The target is a bacterial protein containing a UPF0033 domain, and the sequence used here may cover only one domain of it.

Target sequence: MKESDTLPLLLDITRETCPMTFVRTRLALDGMPDGGLLRVTLHGEEPLKNVTRSAKSLGHTILAIEEESDGNHILTIRKKEEG

The binder is a nanobody (VHH), starting from this sequence: QVQLQESGGGLVQPGGSLRLSCAASGFTDDDYSLSWVRQAPGEGREWVSSILWSTGRPFYAKSVKGRFTIARDNVKNTLYLLMDSLKSDDTAVYYCAKQDLPPGKREVSWGQGTQVTVSS

Computed backbone of the complex, before any changes:
């Protein structure tokens, strides 16, 4: 198991609105090593739908969606493997 | 020089509680996460919880959510893990780790670990 798989990269976009929510998520994913984990906290159903759709369309895997008590969501994404 | 020193481990009965501490020094910016990662004997490392240092936003692995609480003390520059409802499966060495956030380096710094043993 790679050390990067042990520690997810964290992103807090709860203060962002679309399109910046998926722009920032994509930039994080693009800069990650293959197979790495990203955990994103975001606010609202629209950012959740948009970020989820964007990640899937780029070939990444949605591993989990968790609900928080304050209306936030935590999205766990595994960066696709190209090799 | 990054220095991470864990403490607070010990032997506890199932259902018990412990508080782990990680004293952090040797860095000055806020663009990092601090994390707890555990390793049981003969197993790989398992991520437990992380906190974004600048905002205090916590993240938890599914296996510990609702039982563990990660917290920070900006004044003491100390990370905590409050563990409640401990189970035998929680037995492990618990490591503190620092990871730089983008655009910085993706270097990870590790502490030496503190042993938590949950046994009846």
């Amino acid at each position: 198991m790679k050390e990067s798989d042990t520690l997810p990269l964290l992103l807090d976009i709860t203060r962002e609105t679309c399109p910046m929510t998926f722009v920032r998520t994509r930039l994080a994913l693009d800069g990650m090593p293959d197979g790495g984990l990203l955990r994103v906290t975001l606010h609202g159903e629209e950012p959740l739908k948009n970020v989820t759709r964007s990640a899937k369309s780029l070939g990444h895997t949605i591993l989990a969606i968790e609900e928080e008590s304050d209306g936030n969501h935590i999205l766990t994404i595994r960066k696709k493997e190209e090799g | 020089q990054v220095q991470l020193q864990e403490s607070g481990g010990g032997l506890v009965q199932p259902g018990g509680s412990l508080r782990l501490s990680c004293a952090a020094s040797g860095f000055t910016d806020d663009d990092y996460s601090l994390s707890w990662v555990r390793q049981a004997p003969g197993e790989g490392r398992e991520w437990v919880s992380s906190i974004l240092w600048s905002t205090g936003r916590p993240f938890y692995a599914k296996s510990v959510k609702g039982r563990f609480t990660i917290a920070r003390d900006n004044v003491k520059n100390t990370l905590y893990l409050l563990m409640d409802s401990l189970k035998s499966d929680d037995t492990a060495v618990y490591y503190c780790a620092k990871q730089d956030l983008p655009p910085g380096k993706r270097e990870v710094s590790w502490g030496q670990g503190t042993q938590v043993t949950v046994s009846s």

The site on the target includes an N-terminal stretch with hydrophobic Leu7, Pro8, Leu9 and Leu10, and a strand surface bearing Arg39, Thr41 and Ile74. It also contains the acidic residues Glu3, Asp12, Glu66, Glu68 and Asp70. The nanobody meets it mainly through CDR2, CDR3 and framework residues. Numbering runs sequentially along each chain and follows no antibody scheme.

All structures and binding effects described here are computed, not measured. Each variant is made from, and compared with, the best design so far, called the reference.

## Variant 1: Q99R

What happens when Q99R puts a longer, positively charged side chain in CDR3?

Result: Predicted affinity falls, and the starting design remains the reference. Binder Gln99 hydrogen bonds to the backbone of target Pro8, whereas arginine bonds to the backbone of Leu7 and rests against Leu7 and Leu9. The added contact brings no advantage, for reasons the contacts leave unclear.

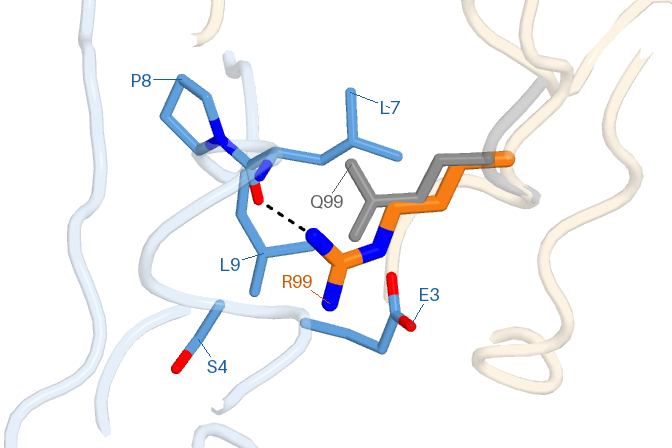
Q99R beside target Leu7, Pro8 and Leu9, with the old side chain in gray, the new one in orange and target residues in blue. The close-ups each come from a single predicted structure, whose polar contacts are dashed; the text goes by what most predictions agree on, which may be fewer bonds.

## Variant 2: P58L+Q99R+G104R

How does Q99R fare alongside P58L in CDR2 and G104R in CDR3?

Result: The combination is predicted to impair binding and is dropped. Binder Arg99 makes the same exchange as before, Leu58 only grazes target Ile74, and position 104 has no lasting contact with either residue in place. A new hydrogen bond from binder Thr55 to target Asp12 apparently does not compensate.

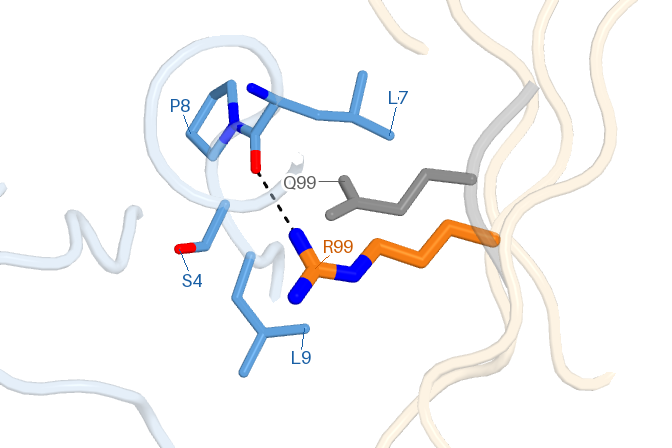
Q99R near target Ser4, Leu7, Pro8 and Leu9.

## Variant 3: F59M

What does F59M do by replacing a CDR2 ring with a flexible side chain?

Result: It is expected to reduce affinity, so the reference stands. Methionine keeps the contacts with target Leu10, Arg39 and Ile74 but loses Thr41. Binder Arg57 also loses its hydrogen bond to target Thr14, and binder Lys65 its salt bridge to Glu68, so the cost may extend beyond position 59.

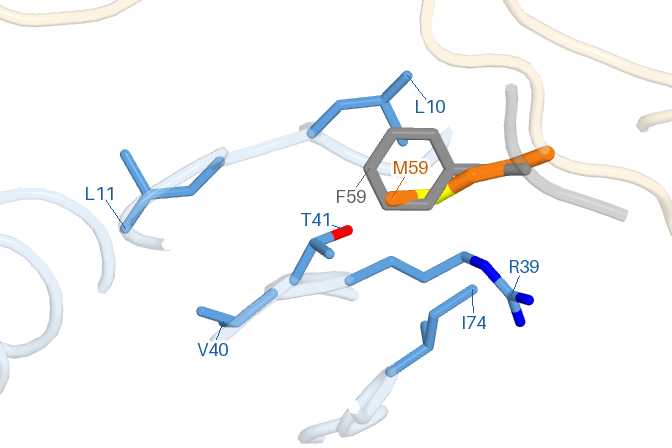
F59M among target Leu10, Arg39, Thr41 and Ile74.

## Variant 4: F59H+Q99R+G104R

What follows when F59H, a smaller, polar ring, accompanies Q99R+G104R?

Result: Predicted affinity rises, and all three mutations enter the reference. Binder His59 gives up target Thr41 but retains Leu10, Arg39 and Ile74, and adds a hydrogen bond to Arg39. A neutral histidine can accept such a bond, which phenylalanine cannot. Binder Arg99 bonds to the target's Leu7 backbone, while Arg104 finds no stable partner. His59 is a plausible contributor, but this variant does not isolate it.

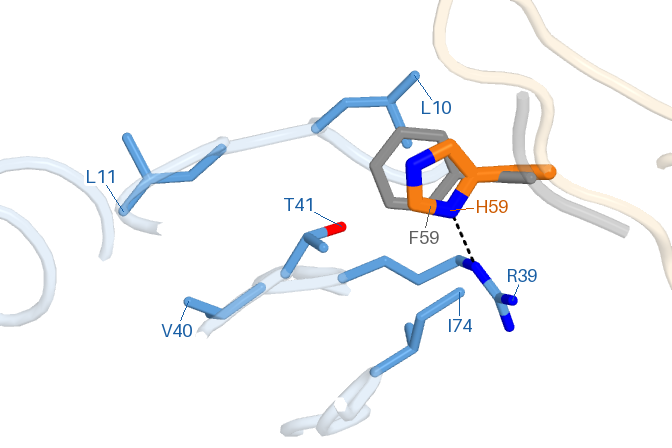
F59H with target Leu10, Arg39, Thr41 and Ile74.

## Variant 5: S50R+R57A+V108S

What is the effect of S50R+R57A in CDR2 together with V108S in CDR3?

Result: Predicted affinity falls sharply, and the set is discarded. No reliable binding arrangement emerges, so any explanation rests on the old contacts. Alanine cannot keep binder Arg57's salt bridge to target Asp12, and serine offers target Leu7 less hydrophobic surface than Val108 does. Binder Arg50 may also crowd target Leu10.

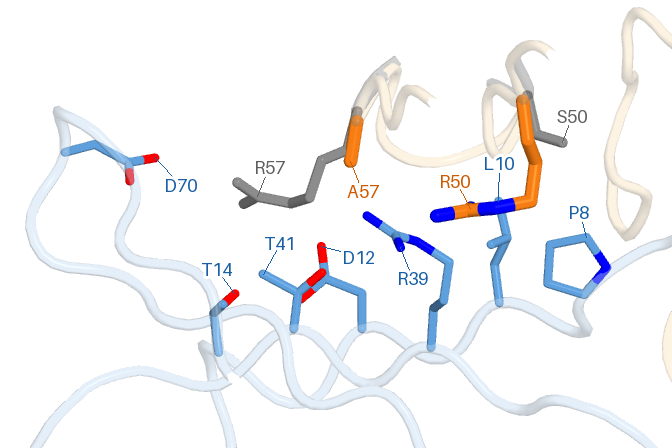
R57A and S50R laid onto the reference pose, near target Leu10, Asp12, Thr14 and Thr41.

## Variant 6: S50P+R99F

How does the binder respond to S50P+R99F, which replaces two polar residues with nonpolar ones?

Result: The pair is predicted to impair binding severely and is not kept. The complex cannot be modelled with confidence. Proline may distort the binder strand near target Leu10, and phenylalanine cannot reproduce Arg99's hydrogen bond to target Leu7, but neither effect is isolated.

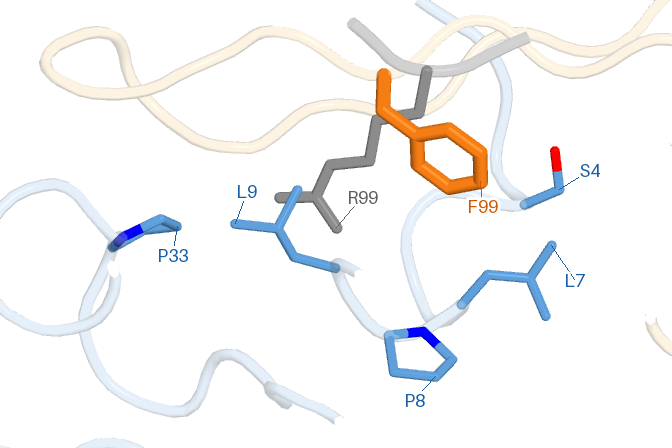
R99F near target Leu7, Pro8, Leu9 and Pro33.

## Variant 7: H59F+R99Q+R106G

What if H59F+R99Q restores two starting residues while R106G removes a CDR3 side chain?

Result: This is expected to reduce affinity greatly, and the reference holds. The binder shifts: Phe59 touches only target Leu10, and binder Lys65 loses its salt bridges to Glu66 and Glu68. New CDR3 contacts with target Leu9 and a backbone hydrogen bond between binder Gly106 and target Gly31 seem unable to offset those losses.

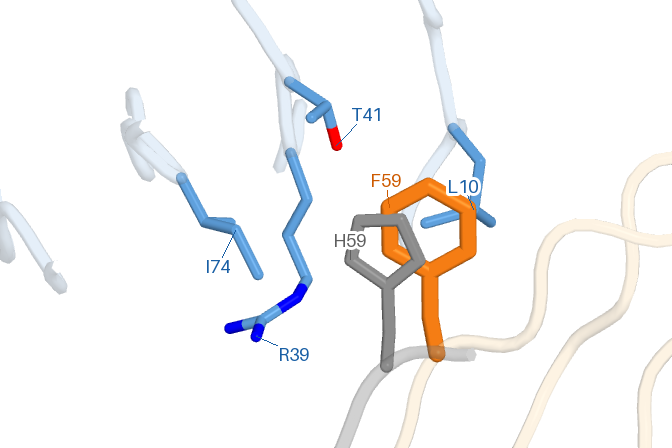
H59F with target Leu10, Arg39, Thr41 and Ile74.

## Variant 8: S35A+H59L

What comes of pairing S35A in CDR1 with H59L in CDR2?

Result: Predicted affinity falls steeply, so neither mutation stays. The binder's placement is uncertain. Binder Ser35 only brushes target Leu7 in the reference, so losing His59's ring and its bond to target Arg39 is the likelier cause, though an unproven one.

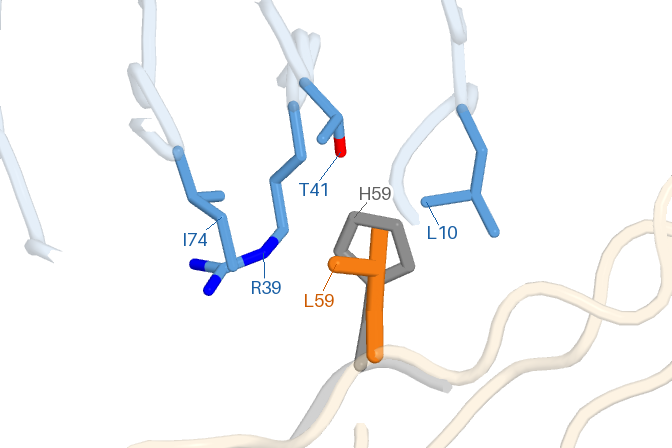
H59L beside target Leu10, Arg39, Thr41 and Ile74.

## Variant 9: H59Q

How does H59Q, polar but without a ring, compare?

Result: On its own, it is predicted to impair binding strongly, and His59 stays. Glutamine still touches target Leu10, Arg39 and Ile74, and hydrogen bonds to Thr41 as well as Arg39. These contacts do not explain the loss. Histidine's rigid shape may matter along with its polarity.

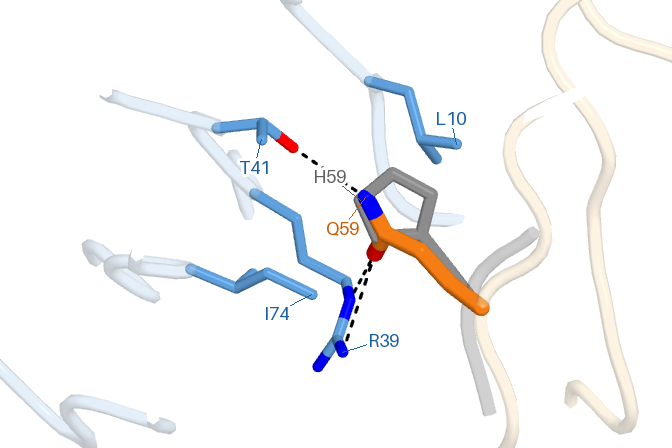
H59Q among target Leu10, Arg39, Thr41 and Ile74.

## Variant 10: R57Y

What happens when R57Y trades a CDR2 charge for an aromatic ring bearing a hydroxyl?

Result: The mutation is expected to enhance affinity and joins the reference. Binder Arg57 forms a salt bridge with target Asp12 and lies against Thr41. Tyrosine gives up Asp12, keeps Thr41 and hydrogen bonds to Asp70. A stiff ring with a polar tip may suit this surface better than a flexible charge, which is costly to order and to strip of water.

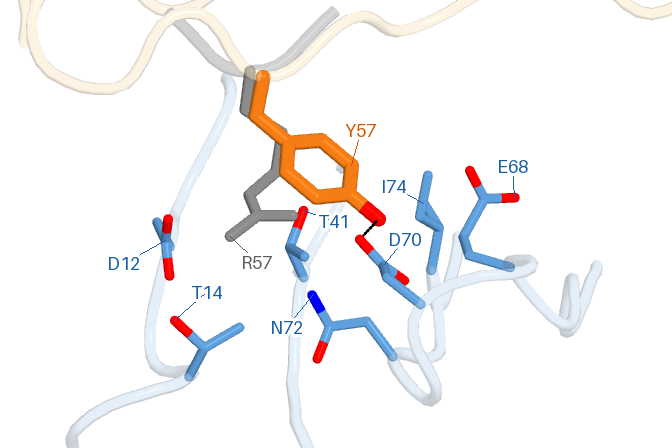
R57Y with target Asp12, Thr41, Asp70 and Ile74.

## Variant 11: S35F+Y57F

What do two phenylalanines, S35F+Y57F, do in CDR1 and CDR2?

Result: Predicted affinity falls by a large margin, and both are rejected. Binder Phe57 touches target Thr41 and Ile74 but lacks the hydroxyl that bonds to Asp70. Binder Phe35 gains contact with target Leu7 and Pro8, although its bulk may strain a position that held a small serine.

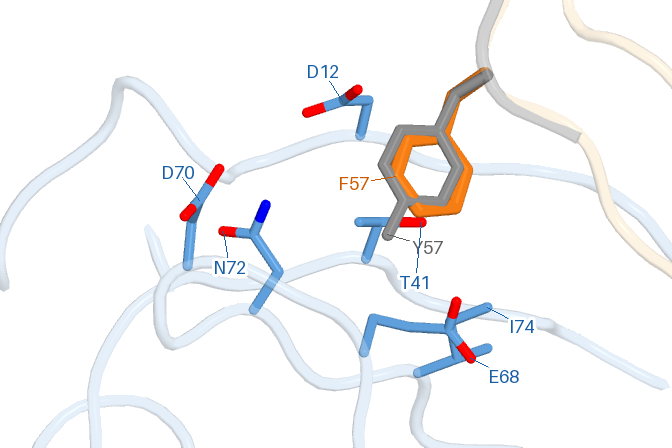
Y57F near target Thr41, Asp70 and Ile74.

## Variant 12: Y57K+H59M

What if Y57K+H59M replaces both of these CDR2 rings with flexible chains?

Result: The pair is expected to reduce affinity substantially, leaving the reference unchanged. No dependable pose is found. The variant probably forfeits the rings' fit and their hydrogen bonds to target Asp70 and Arg39.

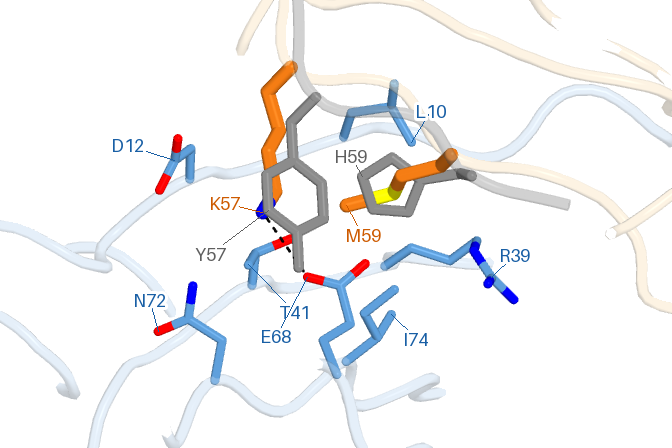
Y57K and H59M with target Leu10, Asp12, Arg39, Thr41 and Ile74.

## Variant 13: Y57F+R99Y

How does Y57F behave when its partner is R99Y in CDR3?

Result: Predicted affinity falls, and the pair is set aside. Binder Phe57 contacts target Thr41, Glu68 and Ile74, but again has no bond to Asp70. Binder Tyr99 still touches target Leu7 while losing the backbone bond and Leu9, and binder Leu52 loses target Leu10. Either mutation could be responsible.

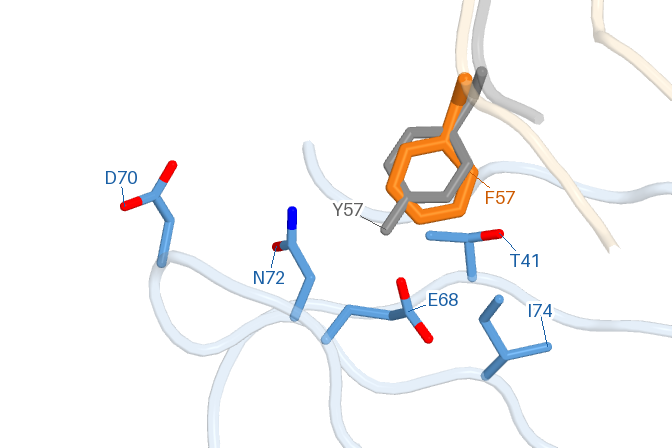
Y57F beside target Thr41, Glu68, Asp70 and Ile74.

## Variant 14: L52Y+Y57H+H59Y

What is the effect of a different set of CDR2 rings, L52Y+Y57H+H59Y?

Result: It is predicted to impair binding greatly and is not adopted. The new contacts cannot be assigned reliably. Tyrosines at binder positions 52 and 59 may crowd target Leu10, and His57 may be too short to reach target Asp70.

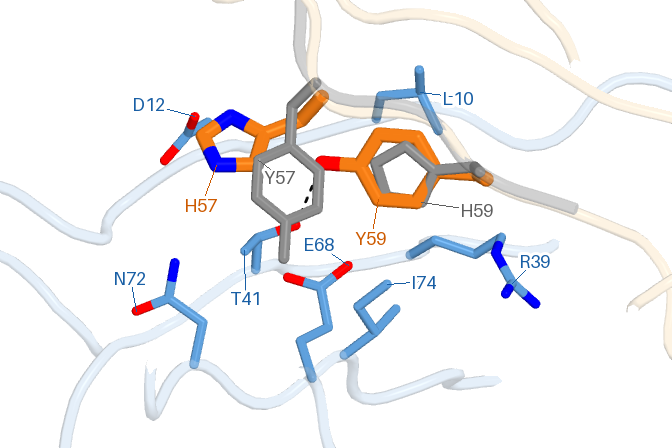
Y57H and H59Y near target Leu10, Arg39, Thr41 and Ile74.

## Variant 15: R106H

What does R106H do by shortening a CDR3 side chain?

Result: Predicted affinity is about the same, so Arg106 stays. Arginine rests against target Gly31, while histidine hydrogen bonds to that residue's backbone and touches Leu9. The position appears to accept either arrangement.

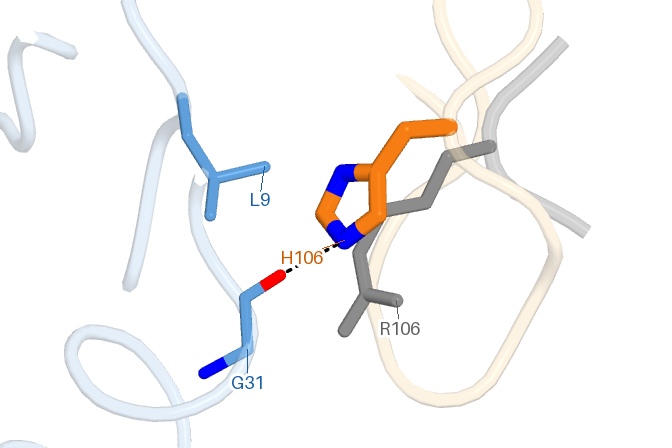
R106H with target Leu9 and Gly31.

## Variant 16: R99V

How does R99V, a small hydrophobic replacement in CDR3, fare?

Result: Little change in affinity is expected, and the reference is retained. Valine keeps contact with target Leu7 but loses the backbone hydrogen bond and Leu9. This suggests that arginine's extra contacts offer little net benefit, perhaps because holding its charge near leucines has a cost.

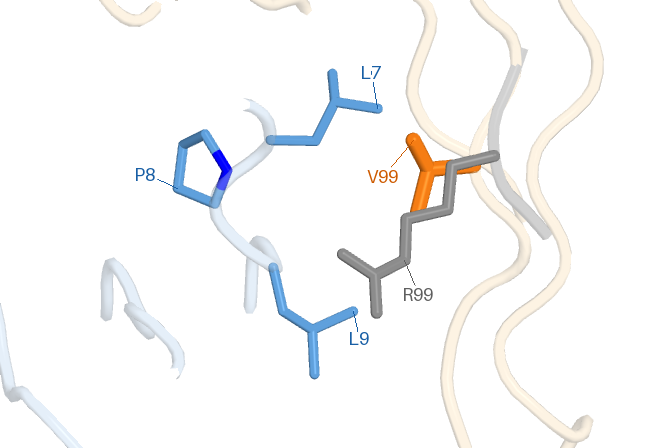
R99V beside target Leu7, Pro8 and Leu9.

## Variant 17: R99K+K105S

What follows from R99K+K105S, both in CDR3?

Result: The pair is predicted to improve binding and is carried forward. Binder Lys99 drops the backbone bond and lies along target Leu7, Pro8 and Leu9, a stretch its slim hydrocarbon stem may suit. Position 105 makes no persistent contact before or after. Elsewhere, binder Arg45 forms a salt bridge with target Glu3, Trp110 touches that same residue, and Tyr57 settles against target Asp70. The two mutations' contributions cannot be separated.

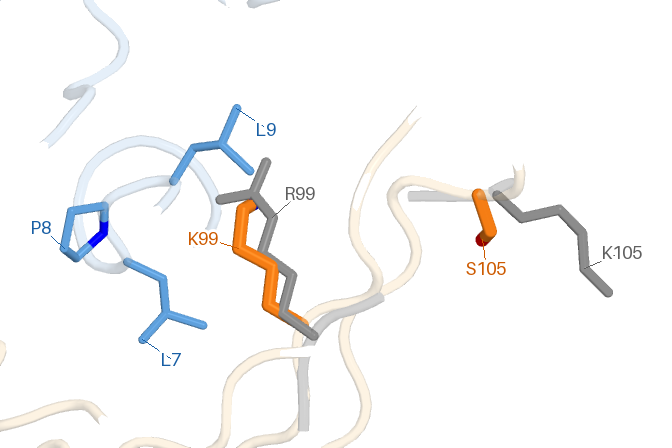
R99K and K105S with target Leu7, Pro8 and Leu9.

## Variant 18: Y57R+H59F+K99R

What happens when Y57R+H59F+K99R brings back earlier residues in CDR2 and CDR3?

Result: Predicted affinity falls far below that of the reference, which stands. Binder Arg57 regains target Asp12 and Thr14, Phe59 regains Thr41, and Arg99 bonds to the Leu7 backbone. Losing the hydrogen bonds to target Asp70 and Arg39, along with position 99's contact with Pro8, plausibly outweighs these gains.

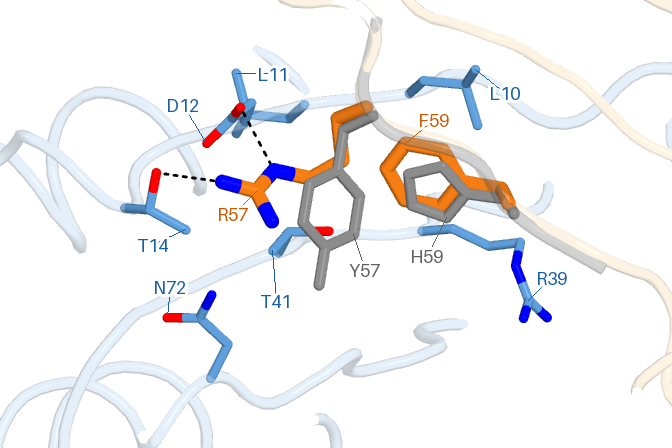
Y57R and H59F near target Leu10, Asp12, Thr14, Arg39 and Thr41.

## What the predictions favor

The best design is variant 17, which carries R57Y+F59H+Q99K+G104R+K105S relative to the start. Its predicted affinity is far higher, and its interface is modelled with confidence.

Final sequence: QVQLQESGGGLVQPGGSLRLSCAASGFTDDDYSLSWVRQAPGEGREWVSSILWSTGYPHYAKSVKGRFTIARDNVKNTLYLLMDSLKSDDTAVYYCAKKDLPPRSREVSWGQGTQVTVSS

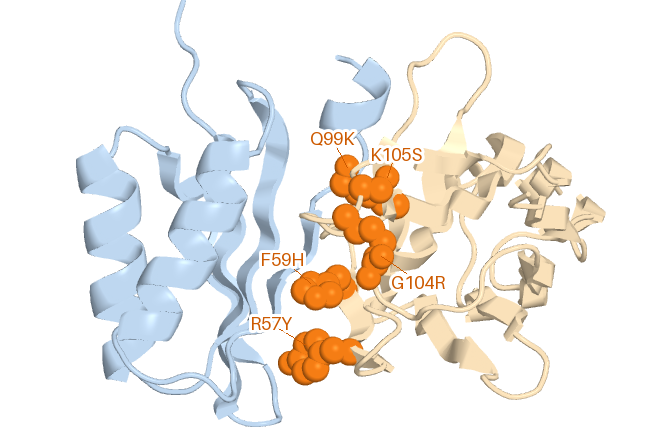
The whole final complex, with the target in pale blue, the binder in pale orange and side chains that differ from the start as orange spheres.

On the target's strand surface, the predictions favor rings that both pack and hydrogen bond: binder Tyr57 for target Thr41 and Asp70, and binder His59 for target Leu10, Arg39 and Ile74. Each outperforms an alternative in a single-mutation comparison.

Along target Leu7 to Leu9, they appear to favor nonpolar contact, with no need for a backbone hydrogen bond from position 99. Binder Lys99, tested only together with Ser105, shares this surface with Val37, Trp47, Pro102, Val108 and Trp110. Binder Arg45 pairs with target Glu3, and Lys65 with Glu66 and Glu68, though neither charge is tested by mutation. Position 106 tolerates arginine or histidine.

The predictions disfavor replacing His59 or Tyr57, and combinations that put bulk or proline at the small binder positions 35 and 50. Extra contacts alone are a poor guide, since several variants gain them while predicted affinity falls.